# Fitting a minibinder to a DUF234 protein

The surface this binder covers is mostly one helical stretch near the start of the target chain, where hydrophobic side chains lie beside polar and charged ones. A few residues from farther along the chain complete the patch. The target is a DUF234 domain-containing protein from Prevotella, possibly just one domain of it.

Target sequence: MIFRKIIFYGIVGNVWERLCQTAVSGNELFGHTWGMARRWWGKASVYEDGRKTPVGYENLEFDVVAEAIGDKNTILVGECKWKSADYADRLLAKLKAKTEKAPFSQGKNIVYVLFLKEHPMSDADCCILYPDDVLKYQAE

Starting binder, 91 residues with three helices: HLSEEEIARLVSEAVEVFGEAGAEAYREAEAEIERLAEEGEVSEEEKVAVLERAFRRVSERHYRRLRPYLIFVVRYPEAAEVVLDLIEAAQ

Folding the sequences together gives this model.
Amino acid sequence: MIFRKIIFYGIVGNVWERLCQTAVSGNELFGHTWGMARRWWGKASVYEDGRKTPVGYENLEFDVVAEAIGDKNTILVGECKWKSADYADRLLAKLKAKTEKAPFSQGKNIVYVLFLKEHPMSDADCCILYPDDVLKYQAE
Amino acid sequence: HLSEEEIARLVSEAVEVFGEAGAEAYREAEAEIERLAEEGEVSEEEKVAVLERAFRRVSERHYRRLRPYLIFVVRYPEAAEVVLDLIEAAQ
Repeated sequence: MIFRKIIFYGIVGNVWERLCQTAVSGNELFGHTWGMARRWWGKASVYEDGRKTPVGYENLEFDVVAEAIGDKNTILVGECKWKSADYADRLLAKLKAKTEKAPFSQGKNIVYVLFLKEHPMSDADCCILYPDDVLKYQAE
Repeated sequence: HLSEEEIARLVSEAVEVFGEAGAEAYREAEAEIERLAEEGEVSEEEKVAVLERAFRRVSERHYRRLRPYLIFVVRYPEAAEVVLDLIEAAQ
């Protein structure tokens, strides 16, 4: 049971992520035109309170990262969820906390986006795109 | 709008395409885990990471083939549940 759900959601979730990236890439959304949207993976330094030397590193992964064309100080950061969504405000809070750790985000204006399969149980102060929105912005 | 016959055909195709991709990813993950096990004990965390990487790699490899079926299941949510059930039954 769990194994078969992993196959389905593992494949579908990755394709959904790619569809979300293509919906952003080269399109006008949220008052900006975006460059190539890609998955971002990297490391962030972990510090103890009051220390200037990191005590370790944390792996970070972002589903959608894109720079605004004509404004390299503006970056779109998105989280894709194909399964049933929890509370959108909690998802956004986790995304913001993760983004604050990322080297690419330092000193940048971040536009946060959630790409959700279904309407969440709560609102969030960010843009939310659903499957019909994502399909509308497909550049094929 | 698609006819019932067209939906049934696309369900069948989606089951085949998603199932083949999943099986490919699982085989690649198993081979990688076996290779790592030759070098030492493989933790459960490492196994999960290997699976995740295999699923991502296979999804990227077959994206153009997979994409139409994702669009289909997005537009026909009831069909998505049938596809999942059929993949589960095939195992």

All structures and binding effects here come from prediction, with none measured in a laboratory. Each candidate is made from the best design so far, called the reference, and compared with it. Edits always refer to the binder.

## 1. p.Phe55Ser

Problem: In binder helix 2, Phe55 lies against target Ile6, Ile7, Gly10 and Ile11. Is predicted binding better with p.Phe55Ser?

Solution: Yes, far better, and this becomes the reference. Ser55 hydrogen-bonds to the backbone of target Ile7 and stays against Gly10. Binder Ala25, Tyr26 and Lys47 gain contacts too, suggesting that a small side chain lets the helices settle together.

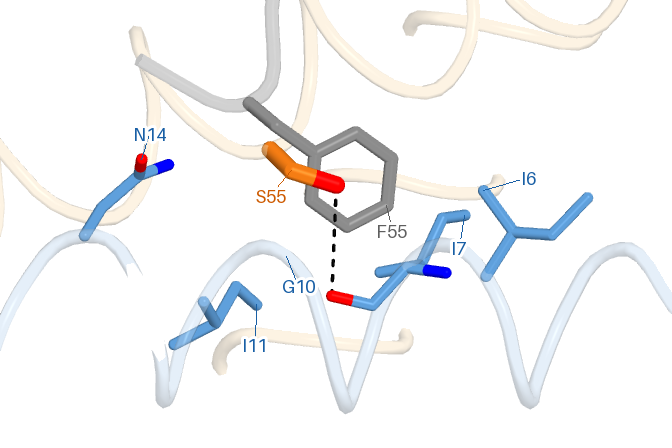
The p.Phe55Ser edit, with the old side chain gray, the new one orange, and target residues including Ile7 and Gly10 blue. The close-ups each come from a single predicted structure, whose polar contacts are dashed; the description keeps to bonds found in a majority of the models.

## 2. p.Ala21Trp and p.Arg56His

Problem: Binder Ala21 in helix 1 grazes target Ile11. Binder Arg56 in helix 2 hydrogen-bonds to target Asn14 and forms a salt bridge with Glu17. Would p.Ala21Trp with p.Arg56His be worth keeping?

Solution: No, predicted binding declines sharply. Trp21 finds no stable contact. His56 hydrogen-bonds to target Asn14 and Arg39 but loses the salt bridge. Either the added bulk or the lost charge pair could be responsible.

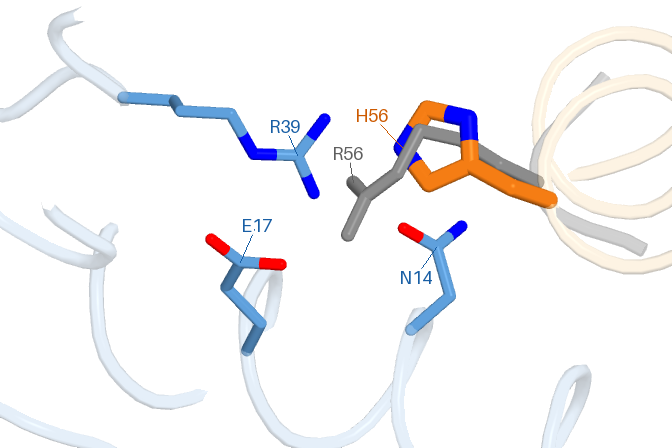
The p.Arg56His edit beside target Asn14, Glu17 and Arg39.

## 3. p.Tyr63Asp, p.Leu70Tyr and p.Val74Ile

Problem: Along binder helix 2, Tyr63 touches target Val15 and Arg18; Leu70 meets target Val15, Trp16 and Leu19; and Val74 meets target Trp16, Trp82, Pro131 and Leu135. Do p.Tyr63Asp, p.Leu70Tyr and p.Val74Ile weaken or strengthen the grip?

Solution: They greatly weaken the predicted grip. Asp63 forms a salt bridge with target Arg18 but leaves Val15, Tyr70 leaves target Trp16 and Leu19, and Ile74 leaves target Leu135. The new charge pair apparently cannot replace the lost hydrophobic contact.

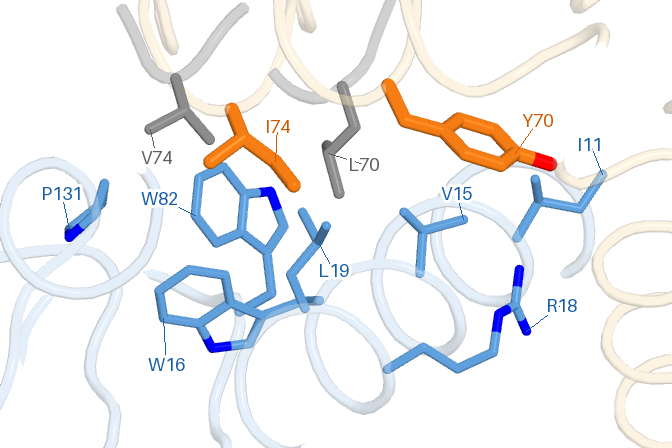
The p.Val74Ile and p.Leu70Tyr edits near target Val15, Trp16 and Trp82.

## 4. p.Ala25Gln and p.Leu70Tyr

Problem: Binder Ala25 in helix 1 touches target Ile7, while Leu70 covers target Val15, Trp16 and Leu19. Is binding better with p.Ala25Gln and p.Leu70Tyr?

Solution: No, it is predicted to be far worse. Gln25 moves to target Ile11, and Tyr70 hydrogen-bonds to that residue's backbone while leaving Trp16 and Leu19. The larger side chains may push the binder out of position.

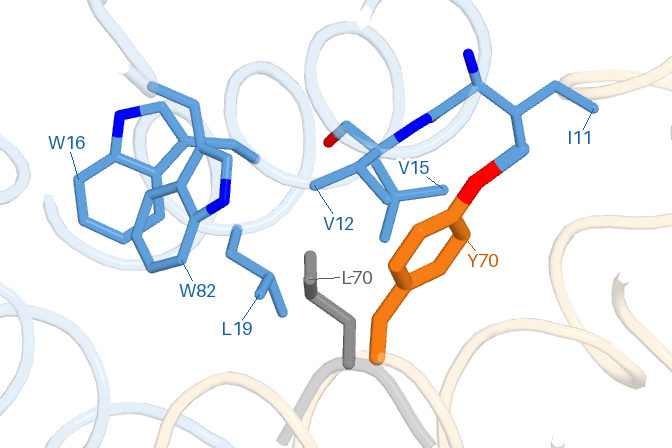
The p.Leu70Tyr edit among target Ile11, Val15, Trp16 and Leu19.

## 5. p.Leu66Trp, p.Arg67Leu and p.Ile71Trp

Problem: In binder helix 2, Leu66 touches target Ile11 and Val15, Arg67 hydrogen-bonds to target Gln138 and the Ala139 backbone, and Ile71 meets target Leu19 and Leu135. Would p.Leu66Trp, p.Arg67Leu and p.Ile71Trp be worth adopting?

Solution: No, modelled binding falls steeply. Trp66 only brushes target Val15, Leu67 touches target Leu19 without the hydrogen bonds, and Trp71 keeps only target Leu135. The tryptophans may be too bulky, though no edit is isolated.

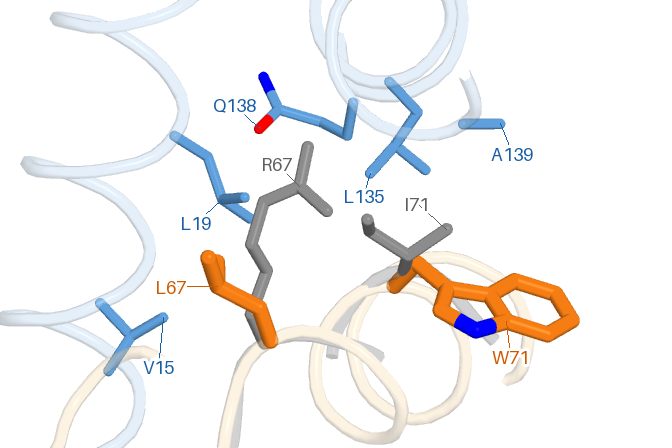
The p.Arg67Leu and p.Ile71Trp edits near target Leu19, Leu135 and Gln138.

## 6. p.Leu66Phe

Problem: Binder Leu66 rests on target Ile11 and Val15. Does p.Leu66Phe loosen or tighten the grip?

Solution: It loosens the predicted grip. Phe66 keeps both partners, but binder Phe18 loses target Val12 and binder Tyr26 loses target Arg4. The rigid ring probably fits less neatly than leucine, disturbing contacts elsewhere.

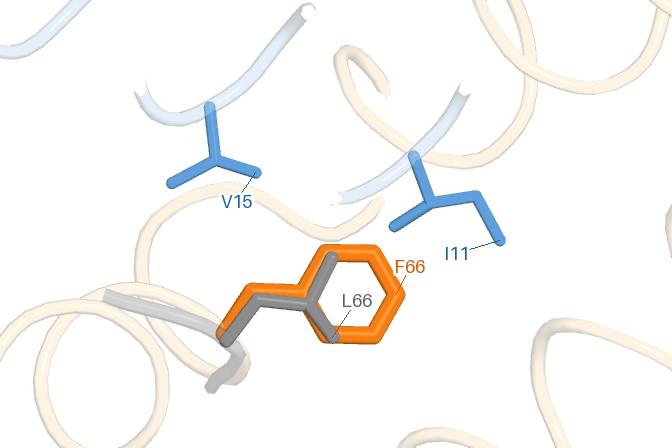
The p.Leu66Phe edit against target Ile11 and Val15.

## 7. p.Leu51Lys and p.Tyr63Gly

Problem: In binder helix 2, Leu51 covers target Phe3, Ile6 and Ile7, and Tyr63 covers target Val15 and Arg18. Does the binder hold better with p.Leu51Lys and p.Tyr63Gly?

Solution: No, the prediction is far worse. Lys51 keeps the same partners, while Gly63 makes no lasting contact. Losing the ring is a plausible cause, as is placing a charge on a hydrophobic patch.

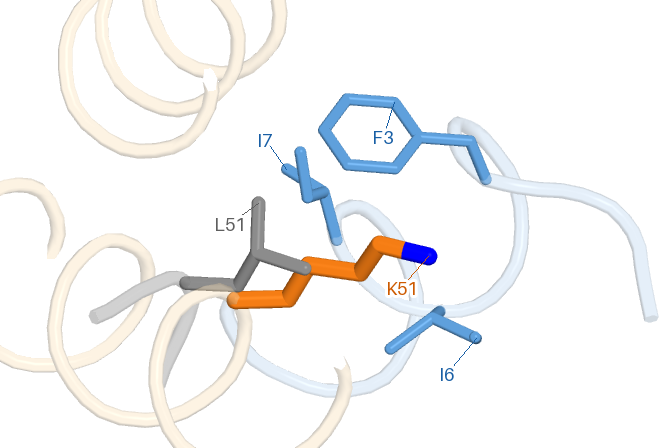
The p.Leu51Lys edit beside target Phe3, Ile6 and Ile7.

## 8. p.Ser59Leu, p.Tyr63Asp and p.Arg75Tyr

Problem: In binder helix 2, Ser59 touches target Ile11 and hydrogen-bonds to Asn14, Tyr63 meets target Val15 and Arg18, and Arg75 touches target Leu135. Would p.Ser59Leu, p.Tyr63Asp and p.Arg75Tyr be worth keeping?

Solution: No, predicted binding declines greatly. This candidate cannot be placed reliably on the target, so contacts cannot explain the result.

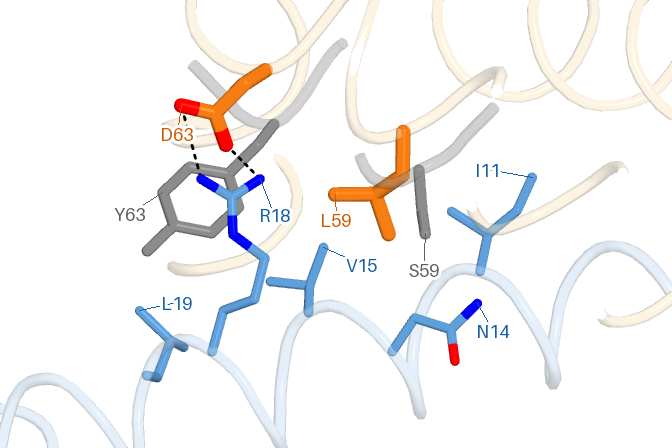
The p.Ser59Leu and p.Tyr63Asp edits with target Asn14, Val15 and Arg18.

## 9. p.Tyr26Lys and p.Ile33Met

Problem: In binder helix 1, Tyr26 touches target Phe3, Arg4 and Ile7, while Ile33 has no regular partner. Do p.Tyr26Lys and p.Ile33Met weaken or strengthen the grip?

Solution: Neither; the predicted grip is essentially unchanged, and the reference stays. Lys26 keeps only target Ile7, but Met33 reaches target Phe3, perhaps compensating.

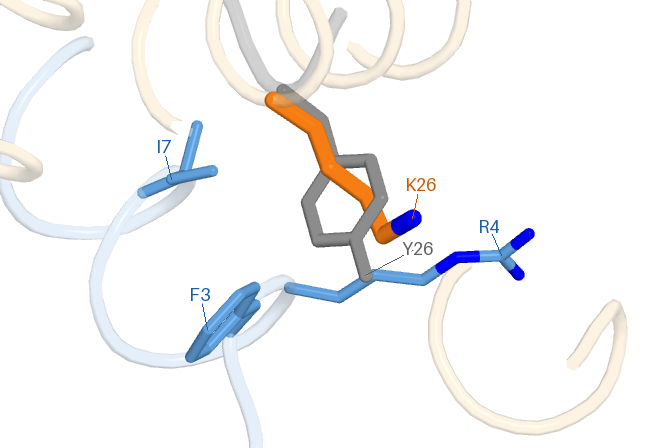
The p.Tyr26Lys edit near target Phe3, Arg4 and Ile7.

## 10. p.Ser59Ala and p.Arg67Gln

Problem: Binder Ser59 hydrogen-bonds to target Asn14, and binder Arg67 to target Gln138 and Ala139. Is binding better with p.Ser59Ala and p.Arg67Gln?

Solution: No, it is predicted to be worse. Ala59 still touches target Ile11 and Gln67 touches target Leu19, but the hydrogen bonds disappear. That loss likely matters, though the share of each position is unknown.

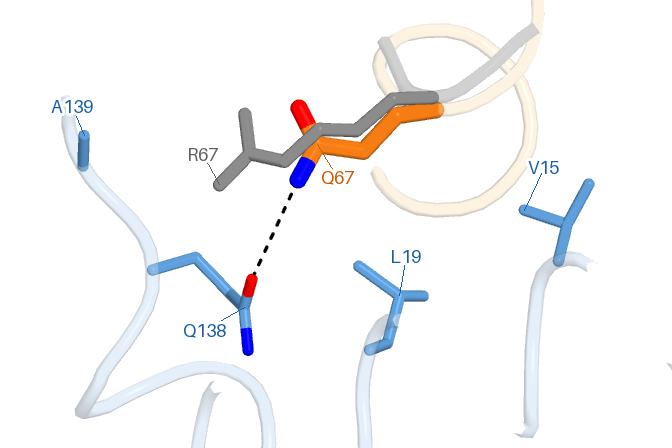
The p.Arg67Gln edit beside target Leu19, Gln138 and Ala139.

## 11. p.Leu66Val

Problem: Binder Leu66 spans target Ile11 and Val15. If p.Leu66Val were adopted, would it be worth keeping?

Solution: No, computed binding declines. Val66 only skims those partners. With phenylalanine also worse, leucine seems to supply enough reach without excess bulk.

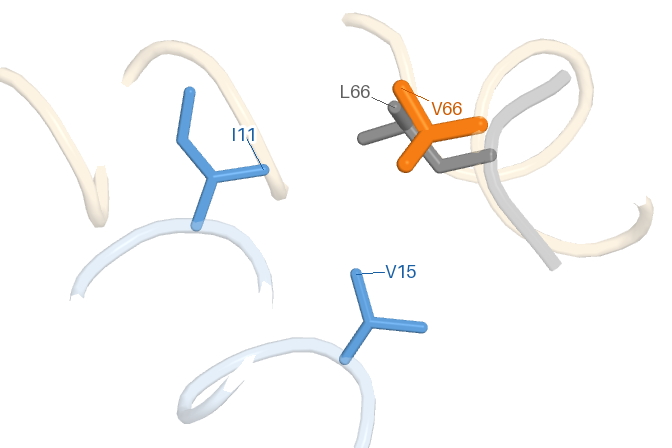
The p.Leu66Val edit facing target Ile11 and Val15.

## 12. p.Arg56His and p.Leu66Trp

Problem: Binder Arg56 engages target Asn14, Glu17 and Arg39, while Leu66 meets target Ile11 and Val15. Do p.Arg56His and p.Leu66Trp weaken or strengthen the hold?

Solution: They weaken the modelled hold severely. His56 keeps a hydrogen bond to target Asn14 but no salt bridge, and Trp66 has no consistent contact. Both losses may contribute.

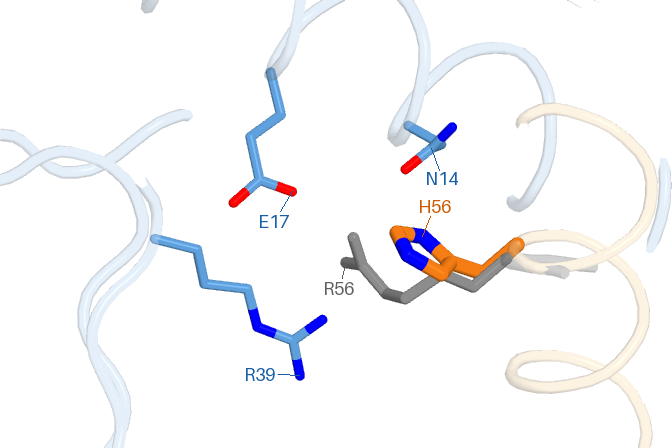
The p.Arg56His edit with target Asn14, Glu17 and Arg39.

## 13. p.Leu51Ala

Problem: Binder Leu51 lies over target Phe3, Ile6 and Ile7. Is binding better with p.Leu51Ala?

Solution: No, it is predicted to be about the same, so the reference stands. Ala51 retains target Phe3 and Ile7, and binder Ala29 and Ile33 now reach that phenylalanine too. Neighbours appear able to make up for the smaller side chain.

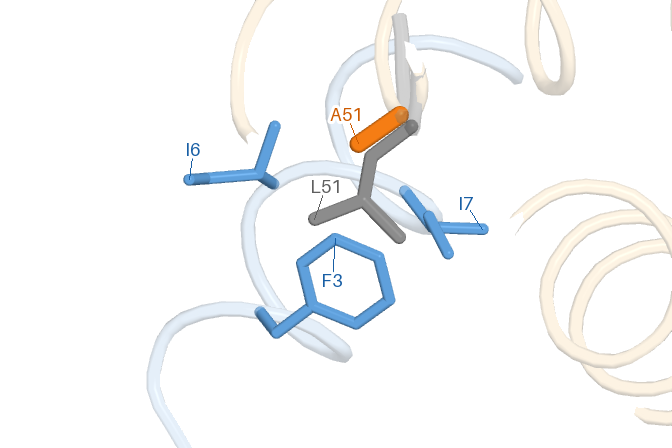
The p.Leu51Ala edit near target Phe3, Ile6 and Ile7.

## 14. p.Ser55Leu, p.Arg56Glu and p.Arg67Phe

Problem: Binder Ser55 hydrogen-bonds to the backbone of target Ile7, Arg56 pairs with target Glu17, and Arg67 hydrogen-bonds to target Gln138 and Ala139. Would p.Ser55Leu, p.Arg56Glu and p.Arg67Phe be worth adopting?

Solution: No, predicted binding drops sharply. Leu55 meets target Ile7 and Ile11, and Phe67 keeps only target Leu19. Glu56 forms a salt bridge with target Arg39 but sits near the target's like-charged Glu61. Bulk at 55, repulsion and lost hydrogen bonds could all contribute.

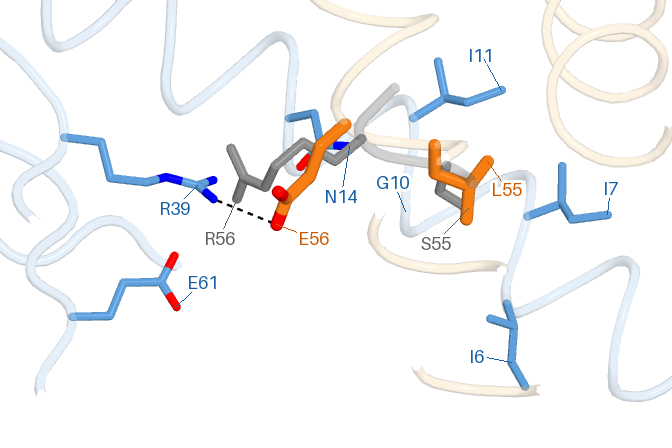
The p.Ser55Leu and p.Arg56Glu edits near target Ile7, Arg39 and Glu61.

## 15. p.Glu52Leu, p.Val74Ala and p.Ala80Glu

Problem: In binder helix 2, Glu52 grazes target Ile6, and Val74 meets target Trp16, Trp82, Pro131 and Leu135. Binder Ala80 in helix 3 has no stable contact. Do p.Glu52Leu, p.Val74Ala and p.Ala80Glu weaken or strengthen the grip?

Solution: They strengthen the predicted grip, and all enter the reference. Leu52 settles against target Ile6, while Ala74 keeps only target Trp82. Glu80 touches target Phe8, hydrogen-bonds to Trp82 and forms a salt bridge with Lys117. These polar links may explain the gain, but no edit is tested alone.

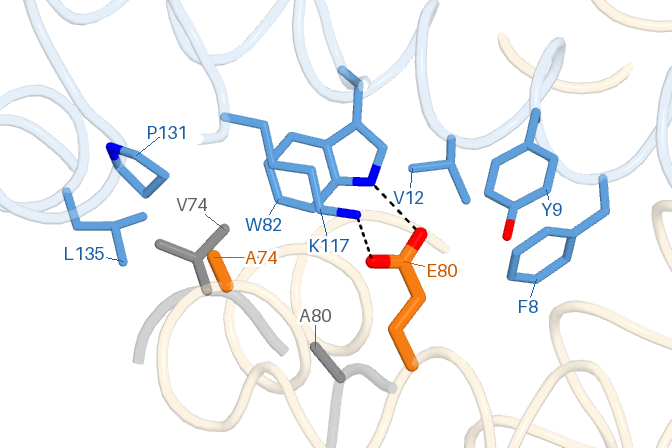
The p.Val74Ala and p.Ala80Glu edits around target Phe8, Trp82 and Lys117.

## 16. p.Leu70Gly and p.Val73Leu

Problem: In binder helix 2, Leu70 now touches target Val12, Val15, Leu19 and Trp82, while Val73 brushes target Trp82. Is binding better with p.Leu70Gly and p.Val73Leu?

Solution: Yes, predicted binding is better, and both edits join the reference. Gly70 only grazes target Val15 and Leu19, while Leu73 takes over target Val12. Binder Ile71, Ala74 and Glu80 gain contacts, so moving bulk one helical turn along may allow a closer fit.

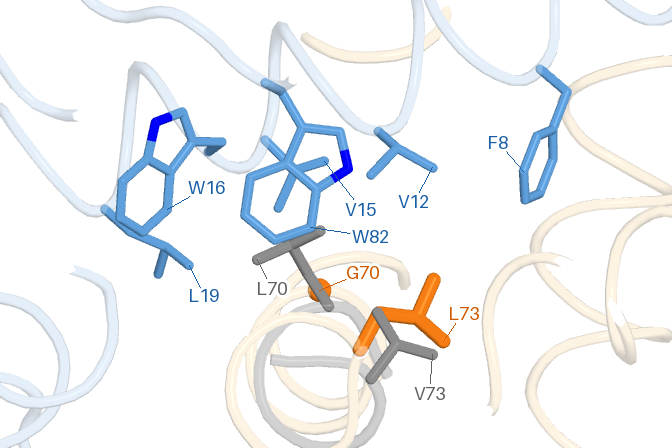
The p.Leu70Gly and p.Val73Leu edits near target Val12, Val15 and Leu19.

## 17. p.Tyr26Arg, p.Ser59Ala and p.Glu80Leu

Problem: Binder Tyr26 touches target Phe3, Arg4 and Ile7, Ser59 hydrogen-bonds to target Asn14, and Glu80 makes polar links to target Trp82 and Lys117. Would p.Tyr26Arg, p.Ser59Ala and p.Glu80Leu be worth keeping?

Solution: No, predicted binding declines. Arg26 brings a positive charge near target Arg4, Ala59 loses the hydrogen bond, and Leu80 keeps only target Phe8 and Tyr9. Repulsion and lost polar links are both likely costs.

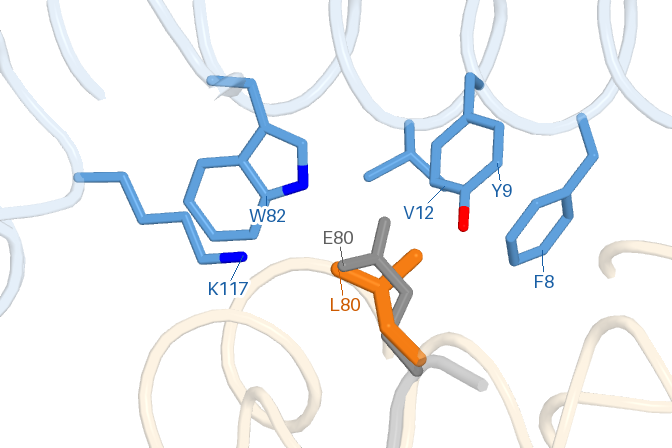
The p.Glu80Leu edit beside target Phe8, Tyr9, Trp82 and Lys117.

## The resulting design

Candidate 16 is the best overall and is predicted to bind far better than the start. It carries p.Glu52Leu, p.Phe55Ser, p.Leu70Gly, p.Val73Leu, p.Val74Ala and p.Ala80Glu.

Final sequence: HLSEEEIARLVSEAVEVFGEAGAEAYREAEAEIERLAEEGEVSEEEKVAVLLRASRRVSERHYRRLRPYGIFLARYPEAEEVVLDLIEAAQ

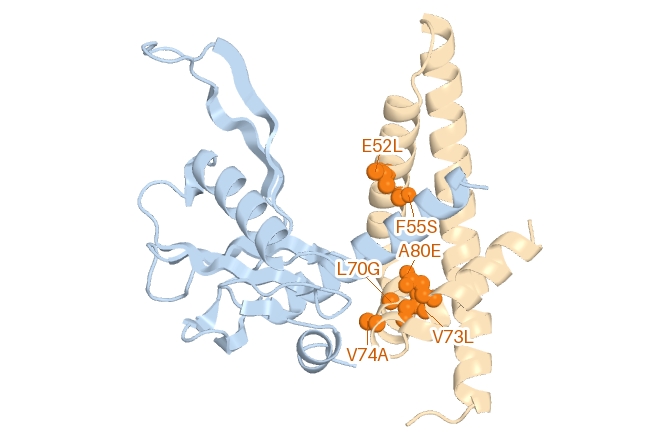
The final complex, with the target pale blue, the binder pale orange, and side chains that differ from the start as orange spheres.

## What this target wants

The predictions favor a binder whose helix 2 fits closely along the target, flanked by helices 1 and 3. The clearest preferences come from single edits: a small serine at binder position 55, facing target Gly10 and the Ile7 backbone, and leucine at 66, against target Ile11 and Val15.

Combined edits give less certain support for polar partners: binder Arg56 for target Asn14 and Glu17, Ser59 for target Asn14, Arg67 for the target's tail, and Glu80 for target Trp82 and Lys117. They also favor binder Tyr63 over target Val15 and Arg18, Leu52 against target Ile6, and small residues at 70 and 74 alongside binder Leu73. Positions 26 and 51 tolerate some change.

The predictions argue against bulk at 55 and against aromatic rings or a shorter valine at 66. More tentatively, they discourage tyrosine at 70, removing the ring at 63, and giving up the polar links at 56, 59, 67 and 80.